A binder for this site on the Bradyrhizobium mobilization protein had to cover a helical surface that mixed two kinds of chemistry: leucine, methionine and aromatic side chains that favor burial, and acidic and basic ones that need water or a polar partner.

The target sequence was: MSDISAARSDTDELARRRSLAAARQSRETERGALLQKLIQTENKALELRDWVARQETKEQDGLSPEMRRLIVWAKELLCDMERFLLPAELSELLEARDLFPETDELADPLGDPPPLRPWGR

The starting binder, a 123-residue nanobody, was: QVQLVETGGGLVQAGGSLRLSCAASGSTDFVMTMGWFRQAPGKEREFVATINLVSDLTYYADSVKGRFTISRDNGKNMVYLQMHSLKPEDTAIYYCAASFRPRLLSVESVSYWGQGTQVTVSS

Predicted complex (target, then binder):
């Protein structure tokens, strides 16, 4: 059936499904990027925590004033990083980014549509 | 070390639009936030907008909410400030800023500054 109206309707539906598939692909990329950044941030915080802990085992009277100021600054940075990583804060950021919704409104019950063909050389 | 280079400043009529860009280069591993501050003649440098590079969450000064949008490129160290509905009071030198802190809301939190780019809004 090569009805012009039917062909236009099929083209519109395919375009809609391709838009959904593109949105799902973009969301997967954002999910991966966010997870990687969260893991890296947690590792940096752990390294900083370990470094601070090692400084606090040292004889404090023997530290230079510059070293003491560095330790204070580093502890403030660590406090900020650890606050950012608290479960309540991470839950807020996940909700704000809406990358893992309870209802997946980007789902396509028919699966992925045929991809668009790129122009060749 | 982190170098920040701003582009996109200029002269624009009130009600107009302008887009600022900031490229960050160097040792950016610990940079958690980037943002924009501005300084009008005779005034102190003030916060405009910030974006957390981990979460992509944004925060704005009340004076620019709804008119300015901060964004960034994924995978690149580029941050943008899209400015709409510009007013003469938006006239200032705009500075890109980067911070090791997860929140960048004041000058005390800034780790690195750019050189600044002039934005002039004529009436």
């Amino acid at each position: 059936m090569s009805d012009i109206s039917a062909a236009r309707s099929d083209t519109d539906e395919l375009a809609r499904r391709r838009s959904l598939a593109a949105a799902r692909q973009s969301r997967e990329t954002e999910r991966g990027a966010l997870l990687q950044k969260l893991i890296q941030t947690e590792n940096k915080a752990l390294e900083l925590r370990d470094w601070v802990a090692r400084q606090e085992t040292k004889e404090q009277d023997g530290l230079s004033p510059e070293m003491r100021r560095l330790i204070v600054w580093a502890k403030e940075l660590l406090c900020d990083m650890e606050r950012f990583l608290l479960p309540a804060e991470l839950s807020e950021l996940l909700e704000a980014r809406d990358l893992f919704p309870e209802t997946d409104e980007l789902a396509d019950p028919l699966g992925d549509p045929p991809p668009l063909r790129p122009w060749g050389r | 070390q982190v170098q920040l280079v701003e582009t996109g400043g200029g002269l624009v009529q009130a009600g107009g639009s302008l887009r600022l860009s900031c490229a960050a280069s160097g040792s950016t591993d610990f940079v958690m936030t980037m943002g924009w501050f501005r300084q009008a003649p005779g005034k102190e440098r003030e916060f405009v907008a910030t974006i957390n590079l981990v979460s992509d969450l944004t925060y704005y000064a009340d004076s620019v909410k709804g008119r300015f949008t901060i964004s960034r490129d994924n995978g690149k160290n580029m941050v943008y400030l899209q400015m709409h509905s510009l007013k003469p009071e938006d006239t200032a030198i705009y500075y890109c800023a980067a911070s090791f802190r997860p929140r960048l809301l004041s000058v005390e939190s800034v780790s690195y500054w750019g050189q600044g780019t002039q934005v002039t809004v004529s009436s």

Residues were numbered sequentially along each chain, without an antibody numbering scheme. All structures and binding outcomes here were computed, not measured. Each candidate was built from the baseline, the best design up to that point, and compared with it.

M32F, in the binder's CDR1, was predicted to be harmless, and the baseline stayed as it was. Methionine had touched the target's F84, while phenylalanine also reached T41 and M81. Contacts lost by the binder's N52 and R101 may have offset that wider coverage.

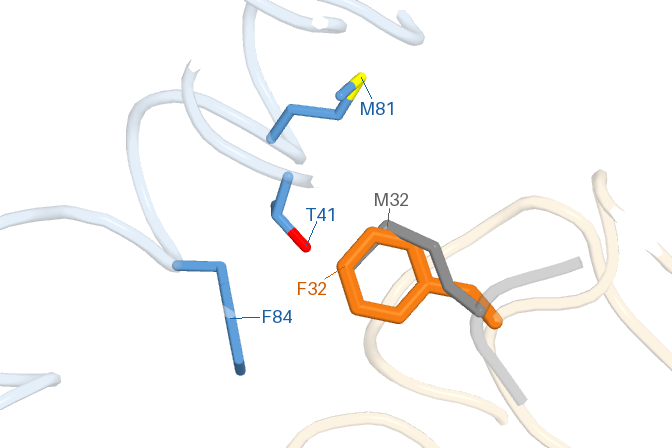
M32F is shown near T41, M81 and F84, with the old side chain gray, the new one orange and target residues blue. The close-ups each come from a single predicted structure, whose polar contacts are dashed; the text counts only contacts that most of the models share.

L53S, in CDR2, ranked worse. Either residue made a backbone hydrogen bond to the target's K37, so direct contacts did not explain the drop. Leucine may have helped shape the loop, since the binder's nearby D56 stopped resting against the target's R97.

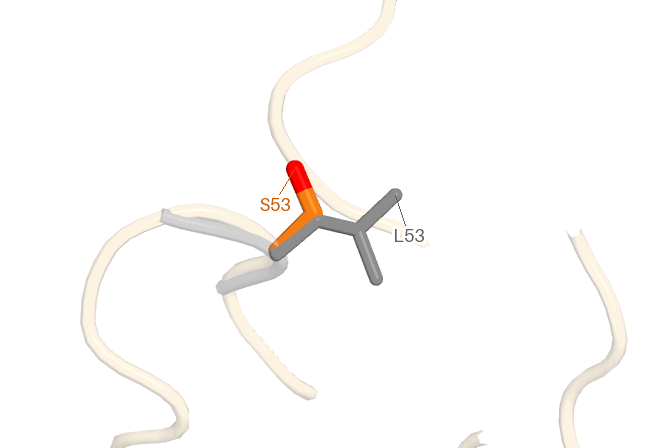
L53S is shown with no target residue close enough to be drawn.

V54I in CDR2 and R103N in CDR3 were together predicted to weaken binding. Isoleucine kept valine's contact with the target's F84 but lost K37, and the neutral asparagine gave up arginine's salt bridge to the target's E89. Either swap could have been responsible.

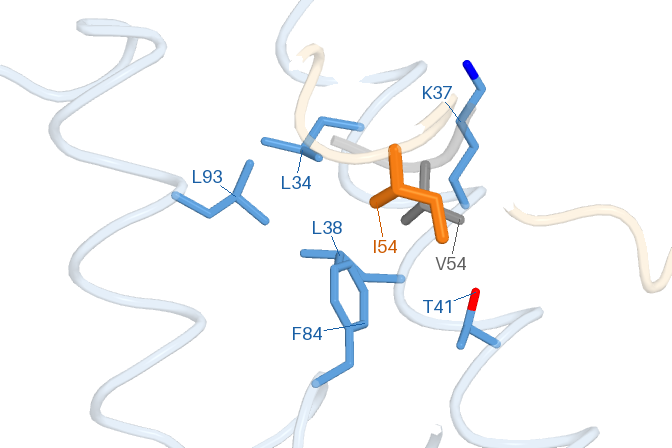
V54I is shown among the target's L34, K37, L38, T41, F84 and L93.

With F30P in CDR1 and N52D in CDR2, predicted affinity was lower. Phenylalanine had lain against the target's K44 and asparagine against its F84, but the replacements only grazed those partners. Losing a broad ring and placing a charge beside a hydrophobic group were both plausible costs.

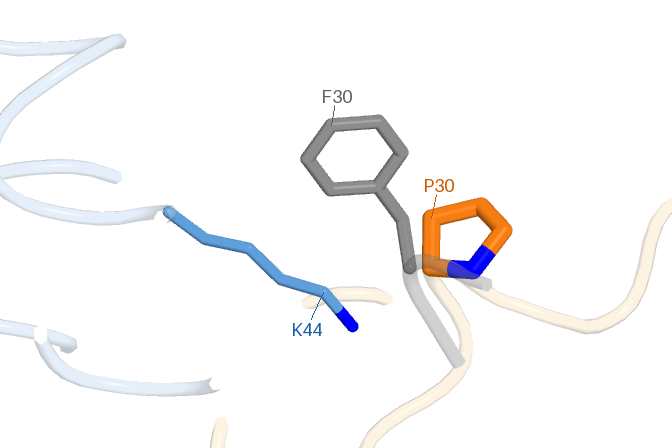
F30P is shown beside the target's K44.

V54Y was predicted to be harmful. Valine had fitted against the target's K37 and F84, possibly in a space too tight for an aromatic ring. The candidate could not be placed reliably on the target, so that explanation remained tentative.

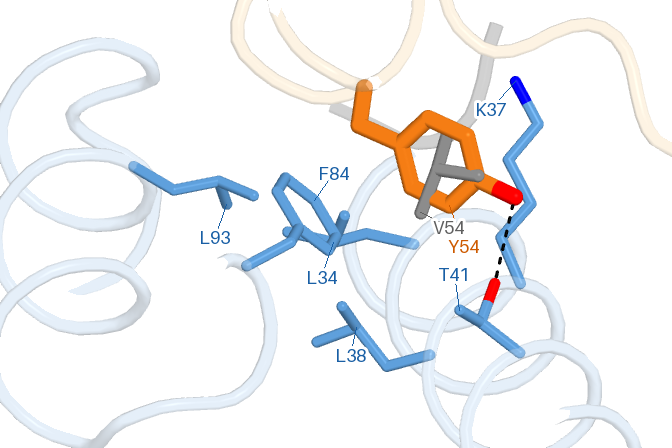
V54Y is shown with the target's K37, L38, T41 and F84 among its neighbors.

S55Y, in CDR2, was predicted to diminish binding. The small serine had sat against the target's L93, with a backbone hydrogen bond to R97. Tyrosine may have crowded that close approach, though its modelled binding position was too uncertain to tell.

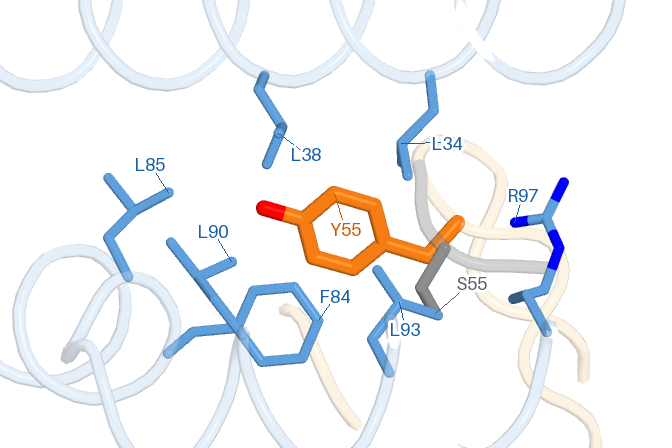
S55Y is shown near target residues including F84, L93 and R97.

V54I on its own ranked worse. Isoleucine still met the target's K37 and F84, but the binder's N52 left F84, and its R101 lost a hydrogen bond to the target's E76 backbone. One extra carbon may have been enough to shift the fit.

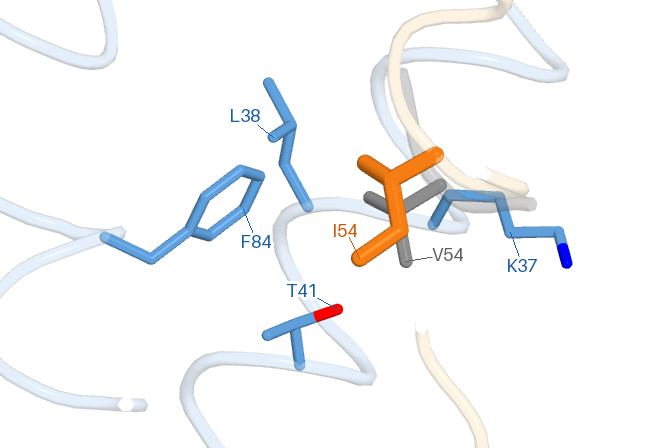
V54I is shown with the target's K37, L38, T41 and F84.

F30W was predicted to strengthen binding greatly and became the baseline. Tryptophan kept phenylalanine's contact with the target's K44 and extended to M81, so its larger ring probably buried more hydrophobic surface. The gain came despite the loss of the binder's R103 salt bridge to E89 and its R101 hydrogen bond to the E76 backbone.

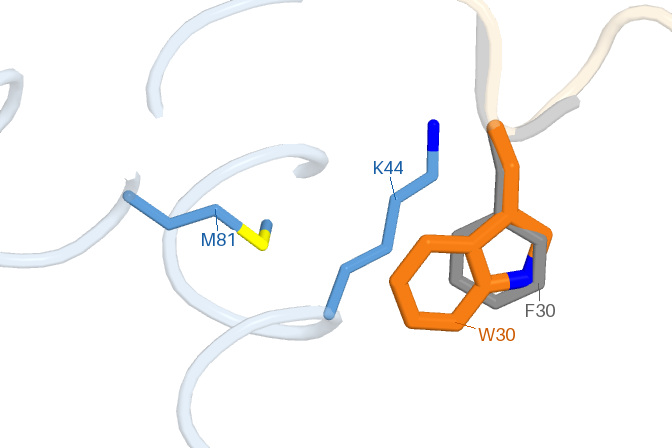
F30W is shown beside the target's K44 and M81.

D29N, in CDR1, left predicted affinity about the same and was not kept. Both residues made a backbone hydrogen bond to the target's K44, which suggested that the negative charge mattered little. The binder's R103 regained its salt bridge to E89, with no clear net benefit.

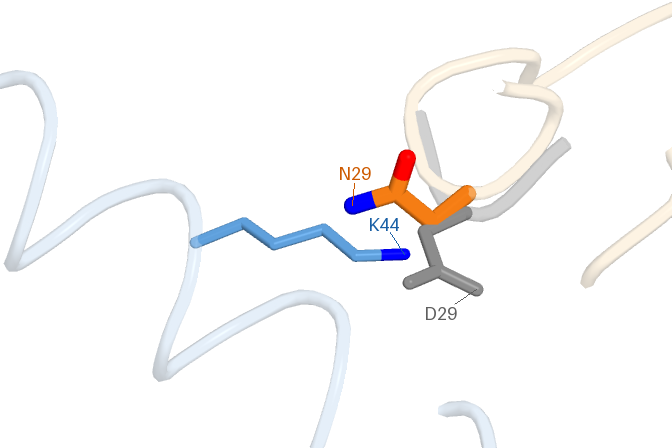
D29N is shown next to the target's K44.

S55D was predicted to weaken binding. Aspartate preserved serine's contacts with the target's F84 and L93 and the backbone hydrogen bond to R97, so no lost contact accounted for the result. A larger, charged group may have been costly to bury against those hydrophobic residues.

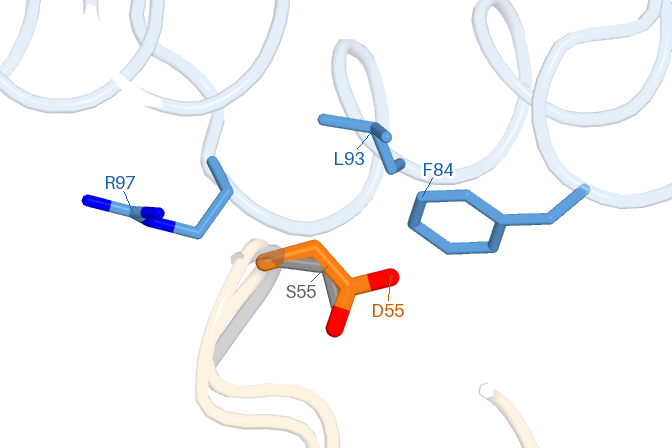
S55D is shown with the target's F84, L93 and R97.

For L57W, in CDR2, predicted affinity was lower. Leucine had rested on the target's L93, whereas tryptophan found no stable partner, and the binder's S55 lost its backbone hydrogen bond to R97. The bulky ring seemed to disturb this end of the loop.

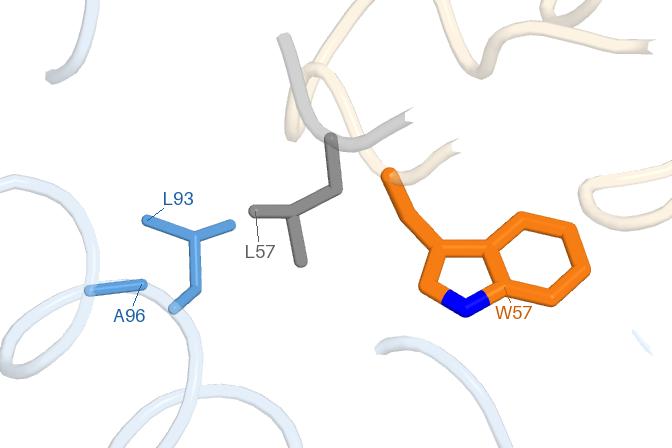
L57W is shown near the target's L93 and A96.

V54R combined with R101F, in CDR3, ranked far worse. The first swap put a long, positive side chain where valine had met the target's K37 and F84. The second removed the arginine that had touched its L77 and formed a salt bridge with D80. No dependable binding arrangement emerged, and the two effects could not be separated.

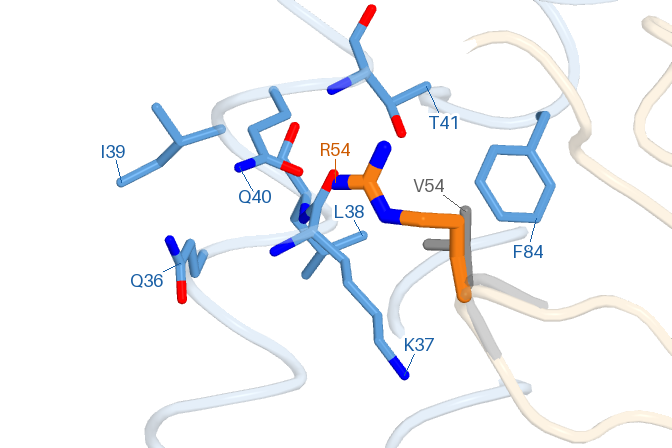
V54R, with the variant laid onto the earlier design's pose, is shown near target residues including K37, T41 and F84.

R101Q was predicted to be harmful. Glutamine touched and hydrogen-bonded to the target's D80, but lost arginine's salt bridge there and its contact with L77. The binder's S55 also lost its bond to R97. A neutral amide appeared to be a poor substitute for a positive charge at this acidic patch.

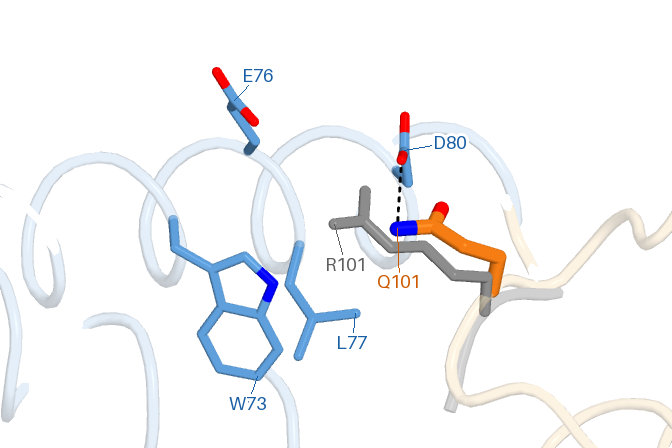
R101Q is shown with the target's W73, E76, L77 and D80.

M32T was predicted to diminish binding sharply. In this baseline, methionine had spanned the target's T41, M81 and F84, while threonine held on to none of them. Since phenylalanine had been tolerated earlier, the position seemed to need hydrophobic reach more than one exact shape.

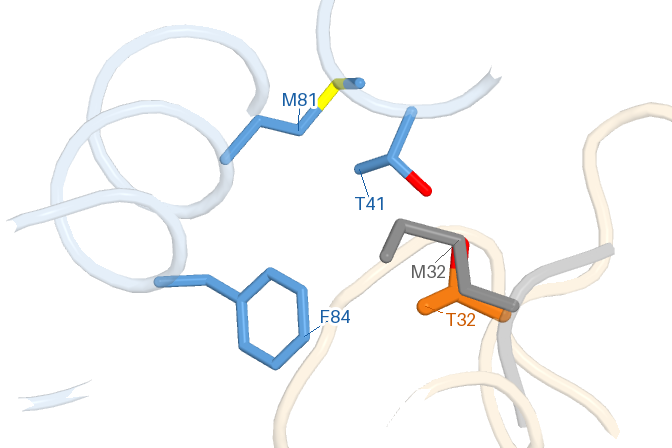
M32T is shown near the target's T41, M81 and F84.

V54I, now alongside W30, was predicted to weaken binding. Isoleucine added the target's T41 to valine's partners, K37 and F84, but the binder's M32 came away from M81. The extra bulk again seemed to win space at the expense of other contacts.

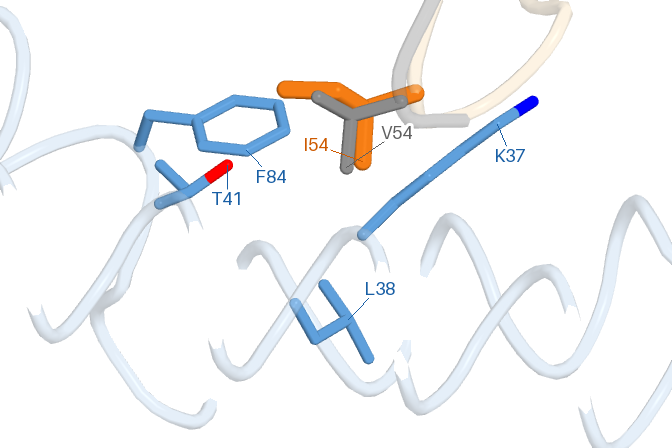
V54I is shown among the target's K37, L38, T41 and F84.

P102M and L105K, both in CDR3, were together predicted to boost binding, and both entered the baseline. Methionine kept proline's contacts with the target's D80 and F84 and added a backbone hydrogen bond to D80, plausibly because it has the backbone NH that proline lacks. Neither residue at 105 engaged the target steadily, but neither swap was tried alone, so the credit could not be assigned.

The surrounding interface also shifted. The binder's W30 gained the target's L77 as F100 left it, L57 reached A96, and M32 traded M81 and F84 for K44.

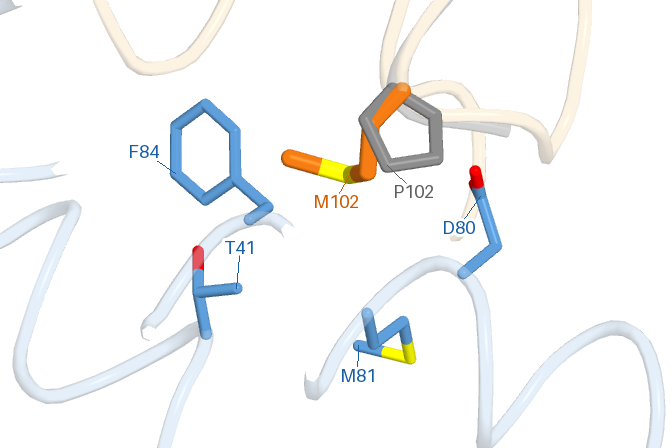
P102M is shown with the target's T41, D80, M81 and F84.

S55P ranked far worse. Serine had still been touching the target's L93 and making its backbone hydrogen bond to R97. Proline's rigid ring may have distorted that stretch of CDR2, but the modelled complex was too uncertain to show how.

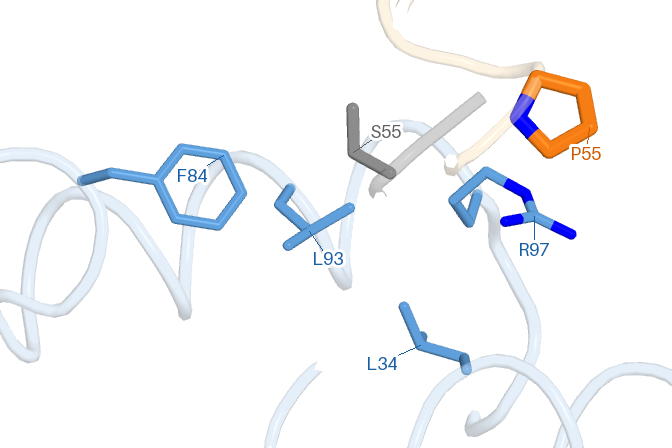
S55P, with the variant laid onto the earlier design's pose, is shown near the target's L34, F84, L93 and R97.

With S55Q, predicted affinity was much lower. Glutamine touched the target's F84 as well as L93, but serine's backbone hydrogen bond to R97 disappeared, and the binder's L57 lost L93, A96 and R97. The longer side chain probably pushed the loop off the helix.

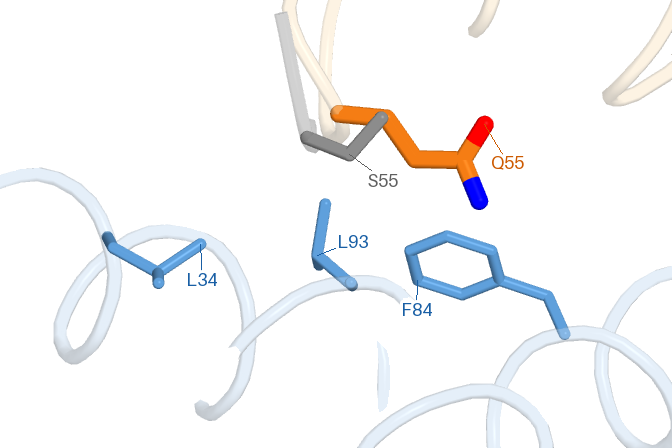
S55Q is shown with the target's L34, F84 and L93.

The best design overall carried F30W, P102M and L105K. It ranked far better than the start, and its interface was modelled with confidence.

Its sequence was: QVQLVETGGGLVQAGGSLRLSCAASGSTDWVMTMGWFRQAPGKEREFVATINLVSDLTYYADSVKGRFTISRDNGKNMVYLQMHSLKPEDTAIYYCAASFRMRLKSVESVSYWGQGTQVTVSS

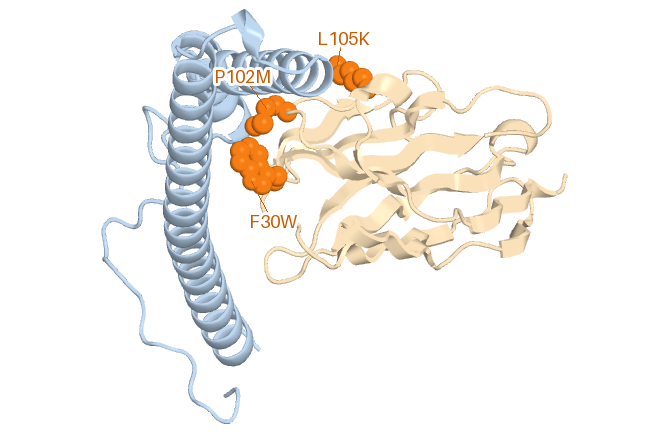
The whole final complex is shown with the target pale blue, the binder pale orange and the side chains that differ from the start as orange spheres.

For this target, the predictions favored hydrophobic bulk in CDR1: tryptophan at binder position 30, reaching the target's L77 and M81, and a sizeable nonpolar residue at 32. In CDR2 they favored a compact fit, with V54 against the target's K37 and F84, S55 close to L93 and R97, and leucines at 53 and 57. The binder's D56 formed salt bridges with K37 and R97, though it was never varied.

In CDR3, the predictions favored arginine at 101, facing the target's acidic E76 and D80, and methionine at 102, against D80 and F84, in combination with K105. The binder's F100 lay on W73 but went untested, while its R103 salt bridge to E89 and the charge at 29 seemed less important. The swaps to avoid were those that enlarged 54, 55 or 57, put a charge or proline at 55, shortened 32 or 53, or neutralized 101.